# Substitutions in a minibinder against bacterial LinC

Target, LinC: MPAYVASKHGVAGLTRAAAMEYAQWGIRVNAVCPGFIRTPMVDLMIREEPQIEPQLAARYPLGRIGNPEEVAEAVVWLCSEAASFVTGHTLVIDGGRTAG

Starting binder, 81 residues: LPSPKVLQIRDEKGIAVIVIIRDDGTINIILYDEDDDDGDVIVITVKSLEELKKVLRELVKVLKDPKLSKALEEFARLLLQ

Backbone model:
Amino acid sequence: MPAYVASKHGVAGLTRAAAMEYAQWGIRVNAVCPGFIRTPMVDLMIREEPQIEPQLAARYPLGRIGNPEEVAEAVVWLCSEAASFVTGHTLVIDGGRTAG
Amino acid sequence: LPSPKVLQIRDEKGIAVIVIIRDDGTINIILYDEDDDDGDVIVITVKSLEELKKVLRELVKVLKDPKLSKALEEFARLLLQ
């Protein structure tokens, strides 16, 4: 788990450093860090072994894994003018898994 | 009618780059690692072709990817039309 945690800190650090360096040109740099997402591959895994879904869900305070659209909406928002003052931010979308 | 232009490339290391040029002139660069189970996504937003060139030049240095360089040349050609 230390390598996984270090990887997450690396993305956040890179995002902050790049945002600070390129802000002078109006360039915004942000990151989205999802938890486990219900992709077509995951759907196949759950269909073959239905017990996987409650096991995955139990790891998340919101009681479920995420949907691809939930990640996509965050990316769209960060791309938009509604987020024009947002730079250097790492938006975690993991159902609360890493809050504590 | 809006007609966004989209470029998508993947390098040999599993890094994918998506460039979206929107009708209002803003440009989004979406970077993610297909080999990373976490699915982290870096979102870069620029407001001009000059800034796009700057970001792509930096990505070429970091990624060391002939495919990216070639795709950049093709994209620049399309933008000049």
């Amino acid at each position: 788990m230390p390598a996984y945690v270090a990887s997450k800190h690396g993305v956040a650090g890179l995002t902050r450093a790049a945002a600070m360096e390129y802000a002078q040109w109006g360039i915004r740099v942000n990151a989205v860090c999802p938890g486990f997402i219900r992709t077509p591959m995951v759907d196949l895994m759950i269909r073959e072994e239905p017990q996987i879904e409650p096991q995955l869900a139990a790891r998340y305070p919101l009681g479920r894994i995420g949907n691809p659209e939930e990640v996509a909406e965050a990316v769209v928002w960060l791309c938009s003018e509604a987020a024009s003052f947002v730079t250097g931010h790492t938006l975690v979308i993991d159902g609360g898994r890493t809050a504590g | 009618l809006p007609s966004p232009k989209v470029l998508q490339i993947r390098d040999e290391k599993g890094i994918a780059v998506i460039v979206i040029i929107r009708d209002d002139g803003t440009i989004n660069i979406i970077l993610y690692d297909e080999d990373d189970d976490d699915g982290d996504v870096i979102v870069i937003t620029v407001k001009s072709l000059e800034e796009l060139k700057k970001v792509l030049r930096e990505l070429v240095k970091v990624l060391k990817d002939p495919k990216l360089s070639k795709a950049l040349e093709e994209f620049a050609r399309l933008l000049l039309q």

The site centres on a LinC strand running from Arg28 to Pro34. The binder's fourth strand pairs with it through backbone hydrogen bonds from Val41, Val43 and Thr45, while the binder's first helix meets LinC Tyr22, Trp25 and Ile27. All structures and effects on binding here are computed estimates, not measurements.

Target residues are marked LinC, and all others belong to the binder. Each variant is compared with the parent sequence, the best design so far.

## p.Gly39Val+p.Ile42Phe+p.Val43Ala

True or false: p.Gly39Val+p.Ile42Phe+p.Val43Ala strengthens binding?

False; predicted binding is far weaker, and no reliable complex emerges. Alanine may lose Val43's packing against LinC Val75, phenylalanine may crowd the paired strands, and valine may restrict the loop at 39. These possibilities cannot be separated.

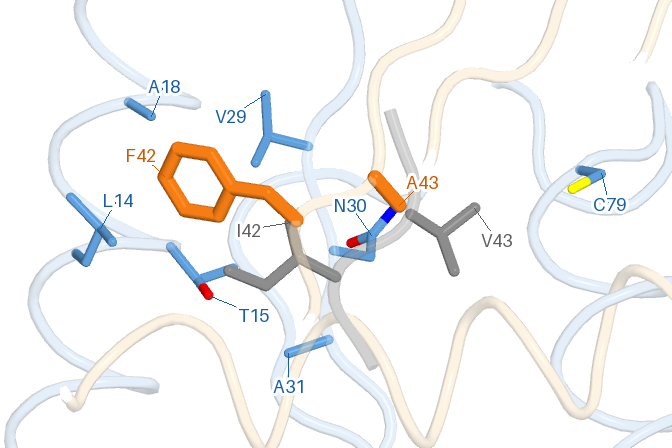
Overlaid on the parent's pose, p.Val43Ala+p.Ile42Phe appears near LinC Leu14 and Asn30, with old side chains gray, new ones orange and target residues blue. Throughout, dashed lines are the polar contacts of just the one model drawn; the description keeps to bonds found in a majority of the models.

## p.Asp38Asn+p.Val41Ile+p.Glu58Met

Does p.Asp38Asn+p.Val41Ile+p.Glu58Met compromise recognition of LinC?

No, predicted recognition improves. Loop residue 38 leaves LinC Lys8 to rest against LinC Phe36 and hydrogen-bond to its backbone. The longer Ile41 keeps its strand pairing and reaches LinC Val75, while Met58 offers LinC Tyr22 a less polar neighbour than glutamate. Any of these may help, and all are carried forward.

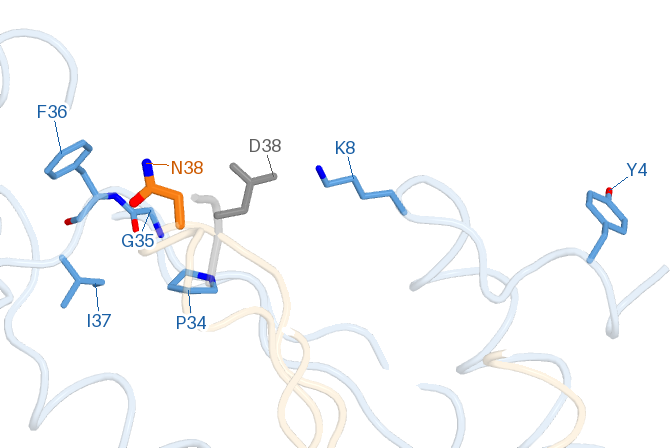
The p.Asp38Asn substitution is shown with LinC Lys8 and Phe36.

## p.Asp40Lys+p.Val43Met+p.Ile44Val

Does the binder bind better with p.Asp40Lys+p.Val43Met+p.Ile44Val?

No, it is predicted to bind worse. Residues 40 and 44 keep their partners, while Met43 spreads beyond LinC Val75 and Leu78 onto the target strand and LinC Cys79. Asn38 loses its packing with LinC Phe36. Methionine may be too bulky here, though the charge reversal or the smaller Val44 could also be responsible.

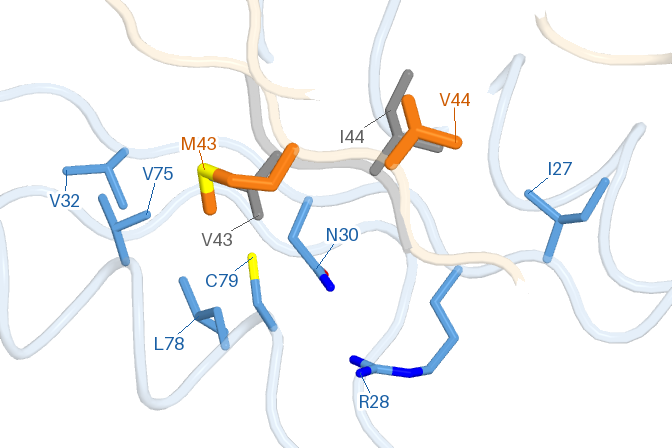
The p.Val43Met+p.Ile44Val pair appears with LinC Asn30, Val75 and Leu78.

## p.Val46Pro+p.Glu51Ala+p.Lys54Ile

True or false: p.Val46Pro+p.Glu51Ala+p.Lys54Ile strengthens binding?

False; modelled binding is essentially unchanged. On the helix, Ile54 adds LinC Tyr22 and Ile27 as partners, but Ala51 leaves LinC Trp25. Pro46 only grazes LinC Ile27, and Lys47 trades its salt bridge to LinC Glu81 for a backbone bond to LinC Gly26. Gains and losses may cancel.

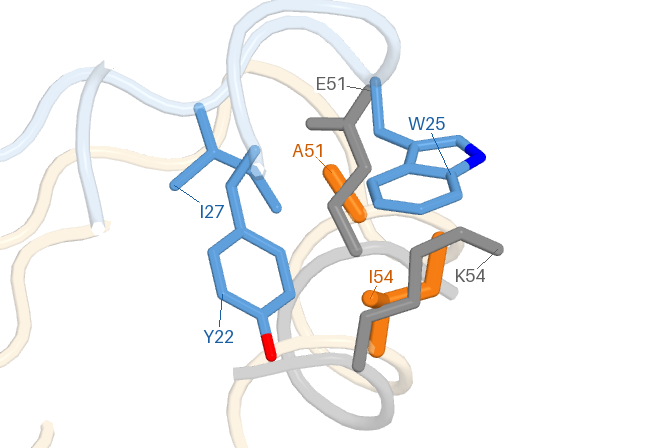
The p.Lys54Ile+p.Glu51Ala pair is drawn beside LinC Tyr22, Trp25 and Ile27.

## p.Thr26Ile+p.Lys47His+p.Glu51Gly

Does p.Thr26Ile+p.Lys47His+p.Glu51Gly compromise recognition?

No, computed recognition improves. In the loop after the fourth strand, His47 replaces lysine's salt bridge with hydrogen bonds to LinC Glu81 and the backbone of LinC Gly26. Ile26 newly touches LinC Glu81, and Asp36 gains a salt bridge to LinC Lys8. Together these seem to outweigh losing Glu51's packing against LinC Trp25 and Ile27. This becomes the parent sequence.

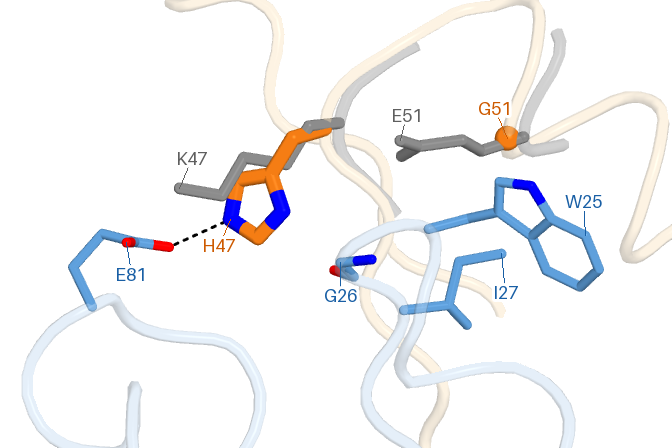
The p.Lys47His+p.Glu51Gly pair is shown with LinC Gly26, Ile27 and Glu81.

## p.Thr45Tyr+p.His47Arg+p.Leu63Met

Is LinC bound better with p.Thr45Tyr+p.His47Arg+p.Leu63Met?

No, the prediction is about the same. Tyr45 extends from the strand to LinC Cys79 and Glu81. Arg47 forms a salt bridge with that glutamate but gives up the bond to LinC Gly26, and Met63 stays peripheral. Contacts lost by Ile26 and Asp36 may offset the gains.

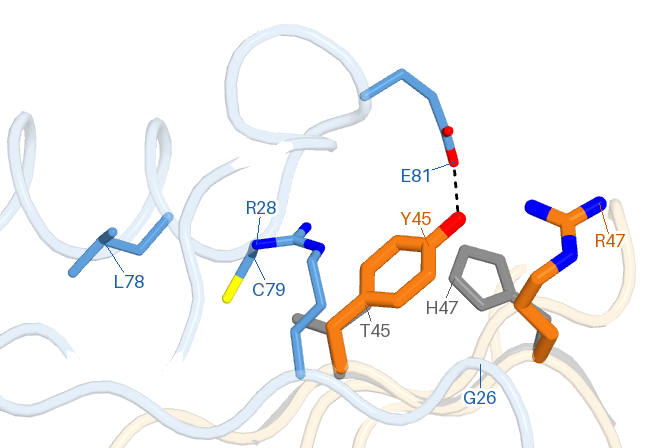
The p.Thr45Tyr+p.His47Arg pair appears with LinC Arg28, Cys79 and Glu81.

## p.Lys13Tyr+p.Ile30Phe+p.Val46Met

True or false: p.Lys13Tyr+p.Ile30Phe+p.Val46Met tightens binding?

False; expected binding hardly changes. The larger Phe30 reaches from the third strand to LinC Val75 and Cys79, but Ile26, Asn28 and Val43 each lose a contact nearby, suggesting that the ring displaces its neighbours. Met46 still meets LinC Ile27, and Tyr13 finds no stable partner.

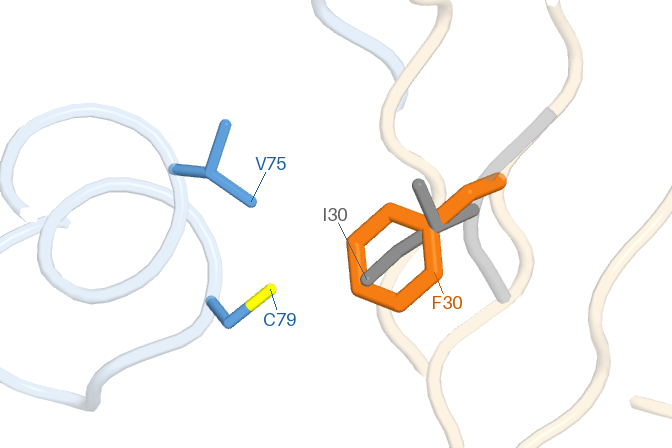
The p.Ile30Phe substitution is drawn beside LinC Val75 and Cys79.

## p.Asp36His+p.Ile41Pro+p.Val46Phe+p.Leu63Glu

Does p.Asp36His+p.Ile41Pro+p.Val46Phe+p.Leu63Glu compromise recognition?

Yes, predicted recognition suffers severely, and the binder cannot be placed with confidence. Ile41 pairs with the backbone of LinC Val32, so proline, which lacks an amide hydrogen and distorts strands, is a plausible cause. Removing Asp36's charge, enlarging residue 46 beside LinC Ile27 or charging helix position 63 may contribute.

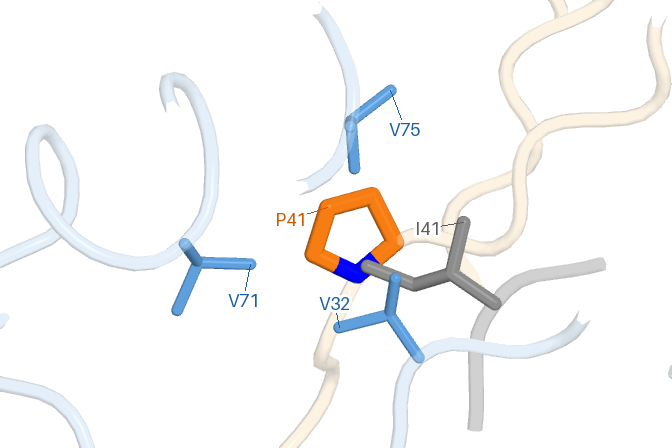
Overlaid on the parent's pose, p.Ile41Pro appears near LinC Val32 and Val75.

## p.Asp33Glu+p.Asp40Asn+p.Ile41Ala

Does the binder bind better with p.Asp33Glu+p.Asp40Asn+p.Ile41Ala?

No, modelled binding is about the same. Ala41 no longer reaches LinC Val75 but keeps its backbone bond, which may matter more. In possible compensation, Asn40 hydrogen-bonds to the backbone of LinC Ala6, Glu33 touches LinC Met1, and Ile42 meets LinC Leu14.

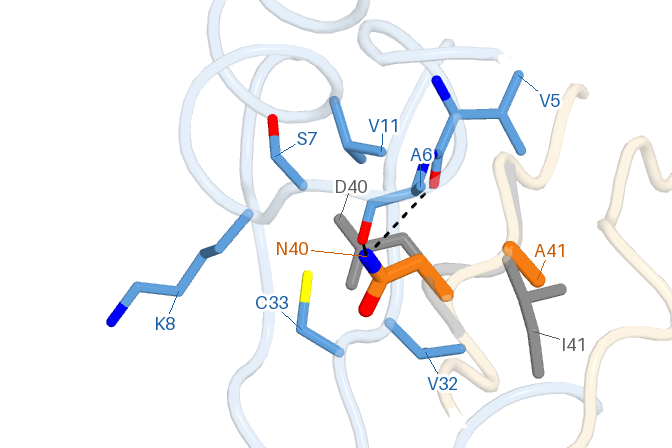
The p.Asp40Asn+p.Ile41Ala pair is shown with LinC Ala6, Val32 and Cys33.

## p.Arg22Lys+p.Ile41Leu+p.Ile44Thr

True or false: p.Arg22Lys+p.Ile41Leu+p.Ile44Thr strengthens binding?

False; predicted binding weakens. Leu41 leans on LinC Val32 instead of LinC Val75, and the smaller, polar Thr44 largely loses hold of LinC Val29. Lys22 remains marginal, while Asn28 loses its bond to LinC Cys79. Poorer hydrophobic packing along the fourth strand is a reasonable explanation.

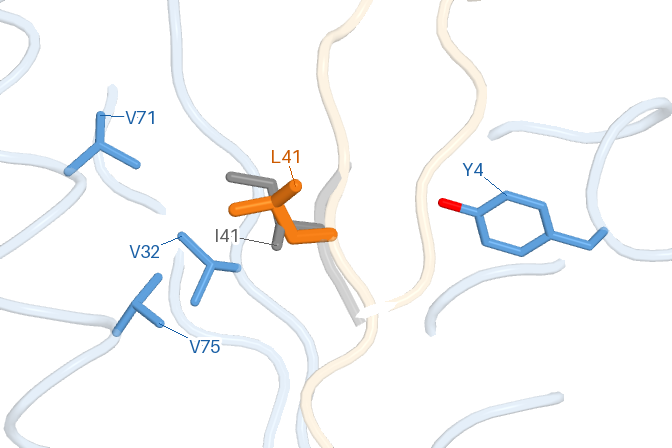
The p.Ile41Leu substitution appears with LinC Val32, Val71 and Val75.

## p.Arg22His+p.Ile26Tyr+p.Asn28Ile

Does p.Arg22His+p.Ile26Tyr+p.Asn28Ile impair recognition?

No, computed recognition is essentially unaffected. Ile28 cannot make asparagine's hydrogen bond to the backbone of LinC Cys79, but its strand neighbour Tyr26 supplies one and also bonds to LinC Arg28. One polar group apparently stands in for another. His22 makes no lasting contact.

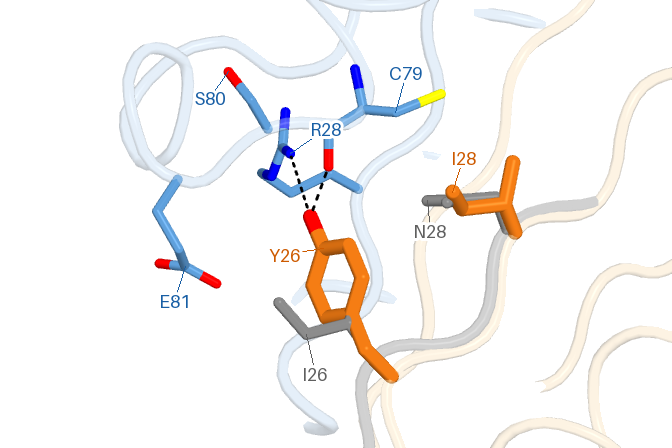
The p.Ile26Tyr+p.Asn28Ile pair is drawn beside LinC Arg28 and Cys79.

## p.Asp36Gln+p.Ile41Ala+p.Leu63Thr+p.Asp65Ser

Is binding better with p.Asp36Gln+p.Ile41Ala+p.Leu63Thr+p.Asp65Ser?

No, it is expected to be about the same. Gln36 gives up the salt bridge to LinC Lys8, and Ala41 again keeps only its backbone bond, with Ile42 again gaining LinC Leu14. Thr63 and Ser65 lie off the interface. Neither the bridge nor Ile41's bulk appears essential.

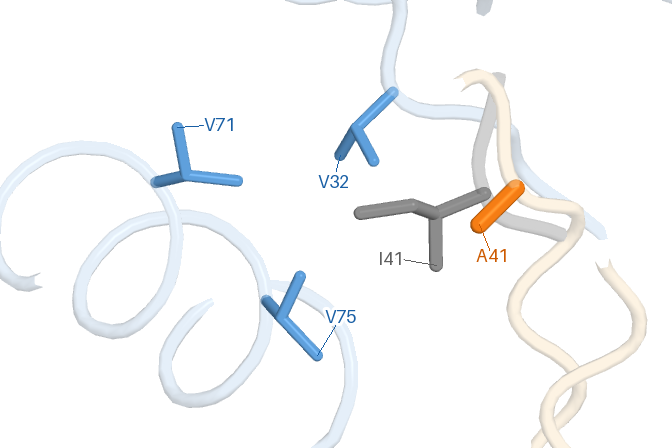
The p.Ile41Ala substitution is shown with LinC Val32 and Val75.

## p.Tyr32Asp+p.Asp33Glu+p.Ile44Val

True or false: p.Tyr32Asp+p.Asp33Glu+p.Ile44Val strengthens binding?

False; modelled binding gets weaker. The contacts explain little: residues 32 and 33 have no stable target partner, Val44 still touches LinC Val29, and the lost Asp36 salt bridge is dispensable in other variants. Valine may fill its space less well, or Asp32 may destabilize the binder's third strand.

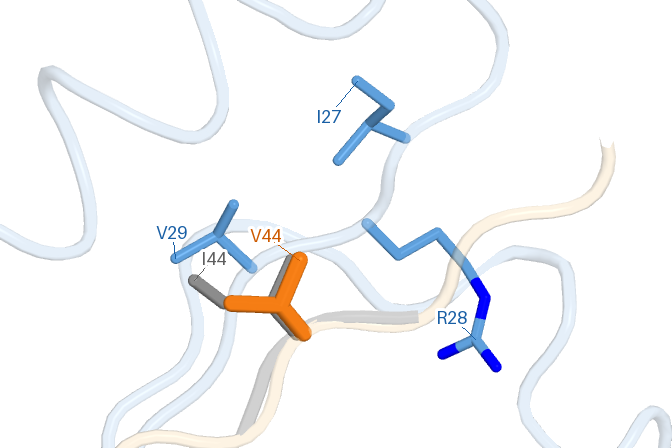
The p.Ile44Val substitution appears with LinC Ile27 and Val29.

## p.Ile15Val+p.Val55Asp+p.Val62Tyr+p.Leu63Ala

Does p.Ile15Val+p.Val55Asp+p.Val62Tyr+p.Leu63Ala compromise recognition?

Yes, predicted recognition is far worse. Val55 rests against LinC Ile27, whereas Asp55 meets LinC Tyr22 and brings a negative charge close to LinC Glu21. Asp24 likewise approaches LinC Glu81. Repulsion and lost hydrophobic packing probably outweigh Tyr62's new contact with LinC Leu14. Val15 and Ala63 have no steady partners.

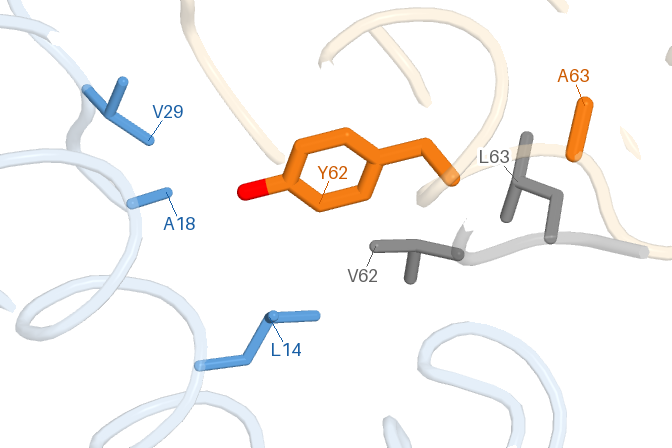
With the parent overlaid on the new pose, p.Val62Tyr+p.Leu63Ala appears near LinC Leu14 and Ala18.

## p.Asp40Pro+p.Ile42Leu+p.Lys54Arg+p.Lys67Glu

Does the binder bind better with p.Asp40Pro+p.Ile42Leu+p.Lys54Arg+p.Lys67Glu?

Yes, it is predicted to bind better. Pro40 keeps LinC Val11 and exchanges LinC Cys33 for LinC Ala6 and Lys8. Sitting in the loop just before the paired strand, proline may add rigidity without breaking the pairing. Leu42 trades packing against LinC Val11 for glancing contacts, Arg54 retains LinC Tyr22 and Trp25, and Glu67 stays off the interface. None is tested alone, and all enter the parent sequence.

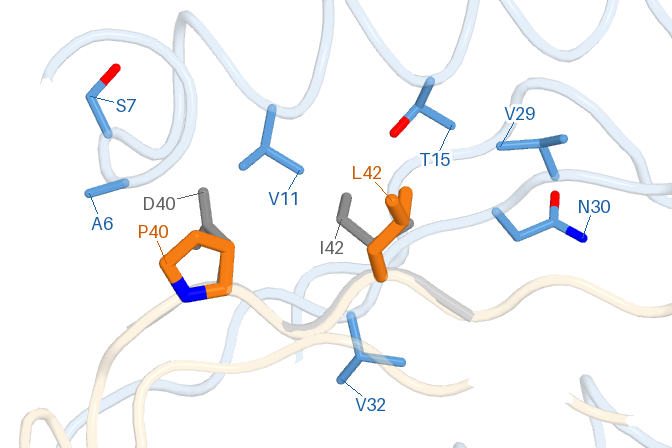
The p.Asp40Pro+p.Ile42Leu pair is shown with LinC Ala6, Val11 and Thr15.

## p.Asp11Ser+p.Asp33Asn+p.Lys61Arg

True or false: p.Asp11Ser+p.Asp33Asn+p.Lys61Arg tightens binding?

False; computed binding is essentially unchanged. Strand residues 11 and 33 make no lasting target contact before or after, and Arg61 on the helix merely brushes LinC Tyr22. These changes are probably too peripheral to matter.

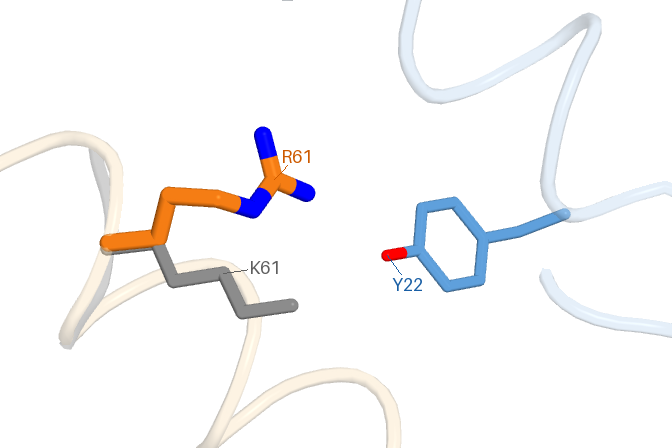
The p.Lys61Arg substitution is drawn beside LinC Tyr22.

## p.Asn38Phe+p.Leu42Val+p.Val43Ile+p.Arg54Tyr

Does p.Asn38Phe+p.Leu42Val+p.Val43Ile+p.Arg54Tyr compromise recognition?

Yes, predicted recognition declines. Phe38 still touches LinC Gly35 and Phe36 but cannot make the hydrogen bond that the parent's Asn38 now forms with the backbone of LinC Ile37. Ile43 keeps its partners, yet Ile30 and Ile41 lose LinC Val75, perhaps through crowding. Val42 stays loosely engaged, and Tyr54 meets the same rings as arginine.

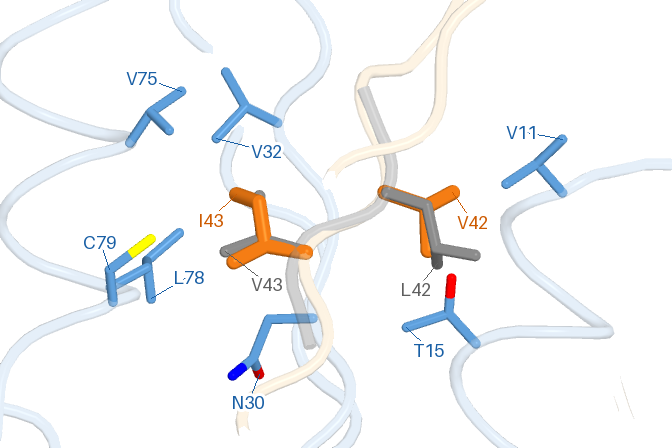
The p.Val43Ile+p.Leu42Val pair appears with LinC Val11, Val75 and Leu78.

## Which design is best overall?

The best carries p.Thr26Ile+p.Asp38Asn+p.Asp40Pro+p.Val41Ile+p.Ile42Leu+p.Lys47His+p.Glu51Gly+p.Lys54Arg+p.Glu58Met+p.Lys67Glu. It is predicted to bind far better than the starting binder, with a confidently modelled interface.

Final binder: LPSPKVLQIRDEKGIAVIVIIRDDGIINIILYDEDDDNGPILVITVHSLEGLKRVLRMLVKVLKDPELSKALEEFARLLLQ

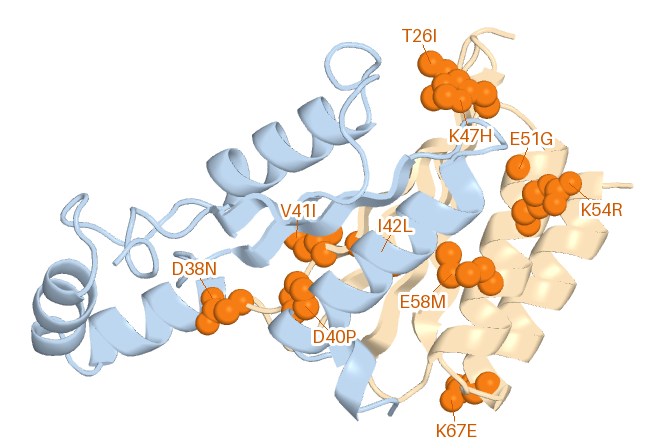
The final complex shows LinC in pale blue and the binder in pale orange, with substituted side chains as orange spheres.

## What does LinC want from a binder?

The predictions favor an intact strand, with binder positions 41, 43 and 45 paired to the backbone of LinC Val32, Asn30 and Arg28. Side-chain preferences are inferences, since substitutions always come in groups. Valine suits position 43, against LinC Val75 and Leu78, and isoleucine suits 44, against LinC Val29: every variant replacing either fares worse. Position 41 accepts isoleucine or alanine.

At the strand's ends, the predictions favor hydrogen bonds from Asn38 and His47 to the target's backbone, along with proline at loop position 40. On the helix, they favor hydrophobic Val55 and Met58 and a long side chain at 54, covering LinC Tyr22, Trp25 and Ile27.

They argue against proline at 41, negative charge at 55, resizing Val43 and shrinking Ile44. Aromatic rings at 26, 30 or 45 add contacts but bring no clear predicted gain in the combinations tried.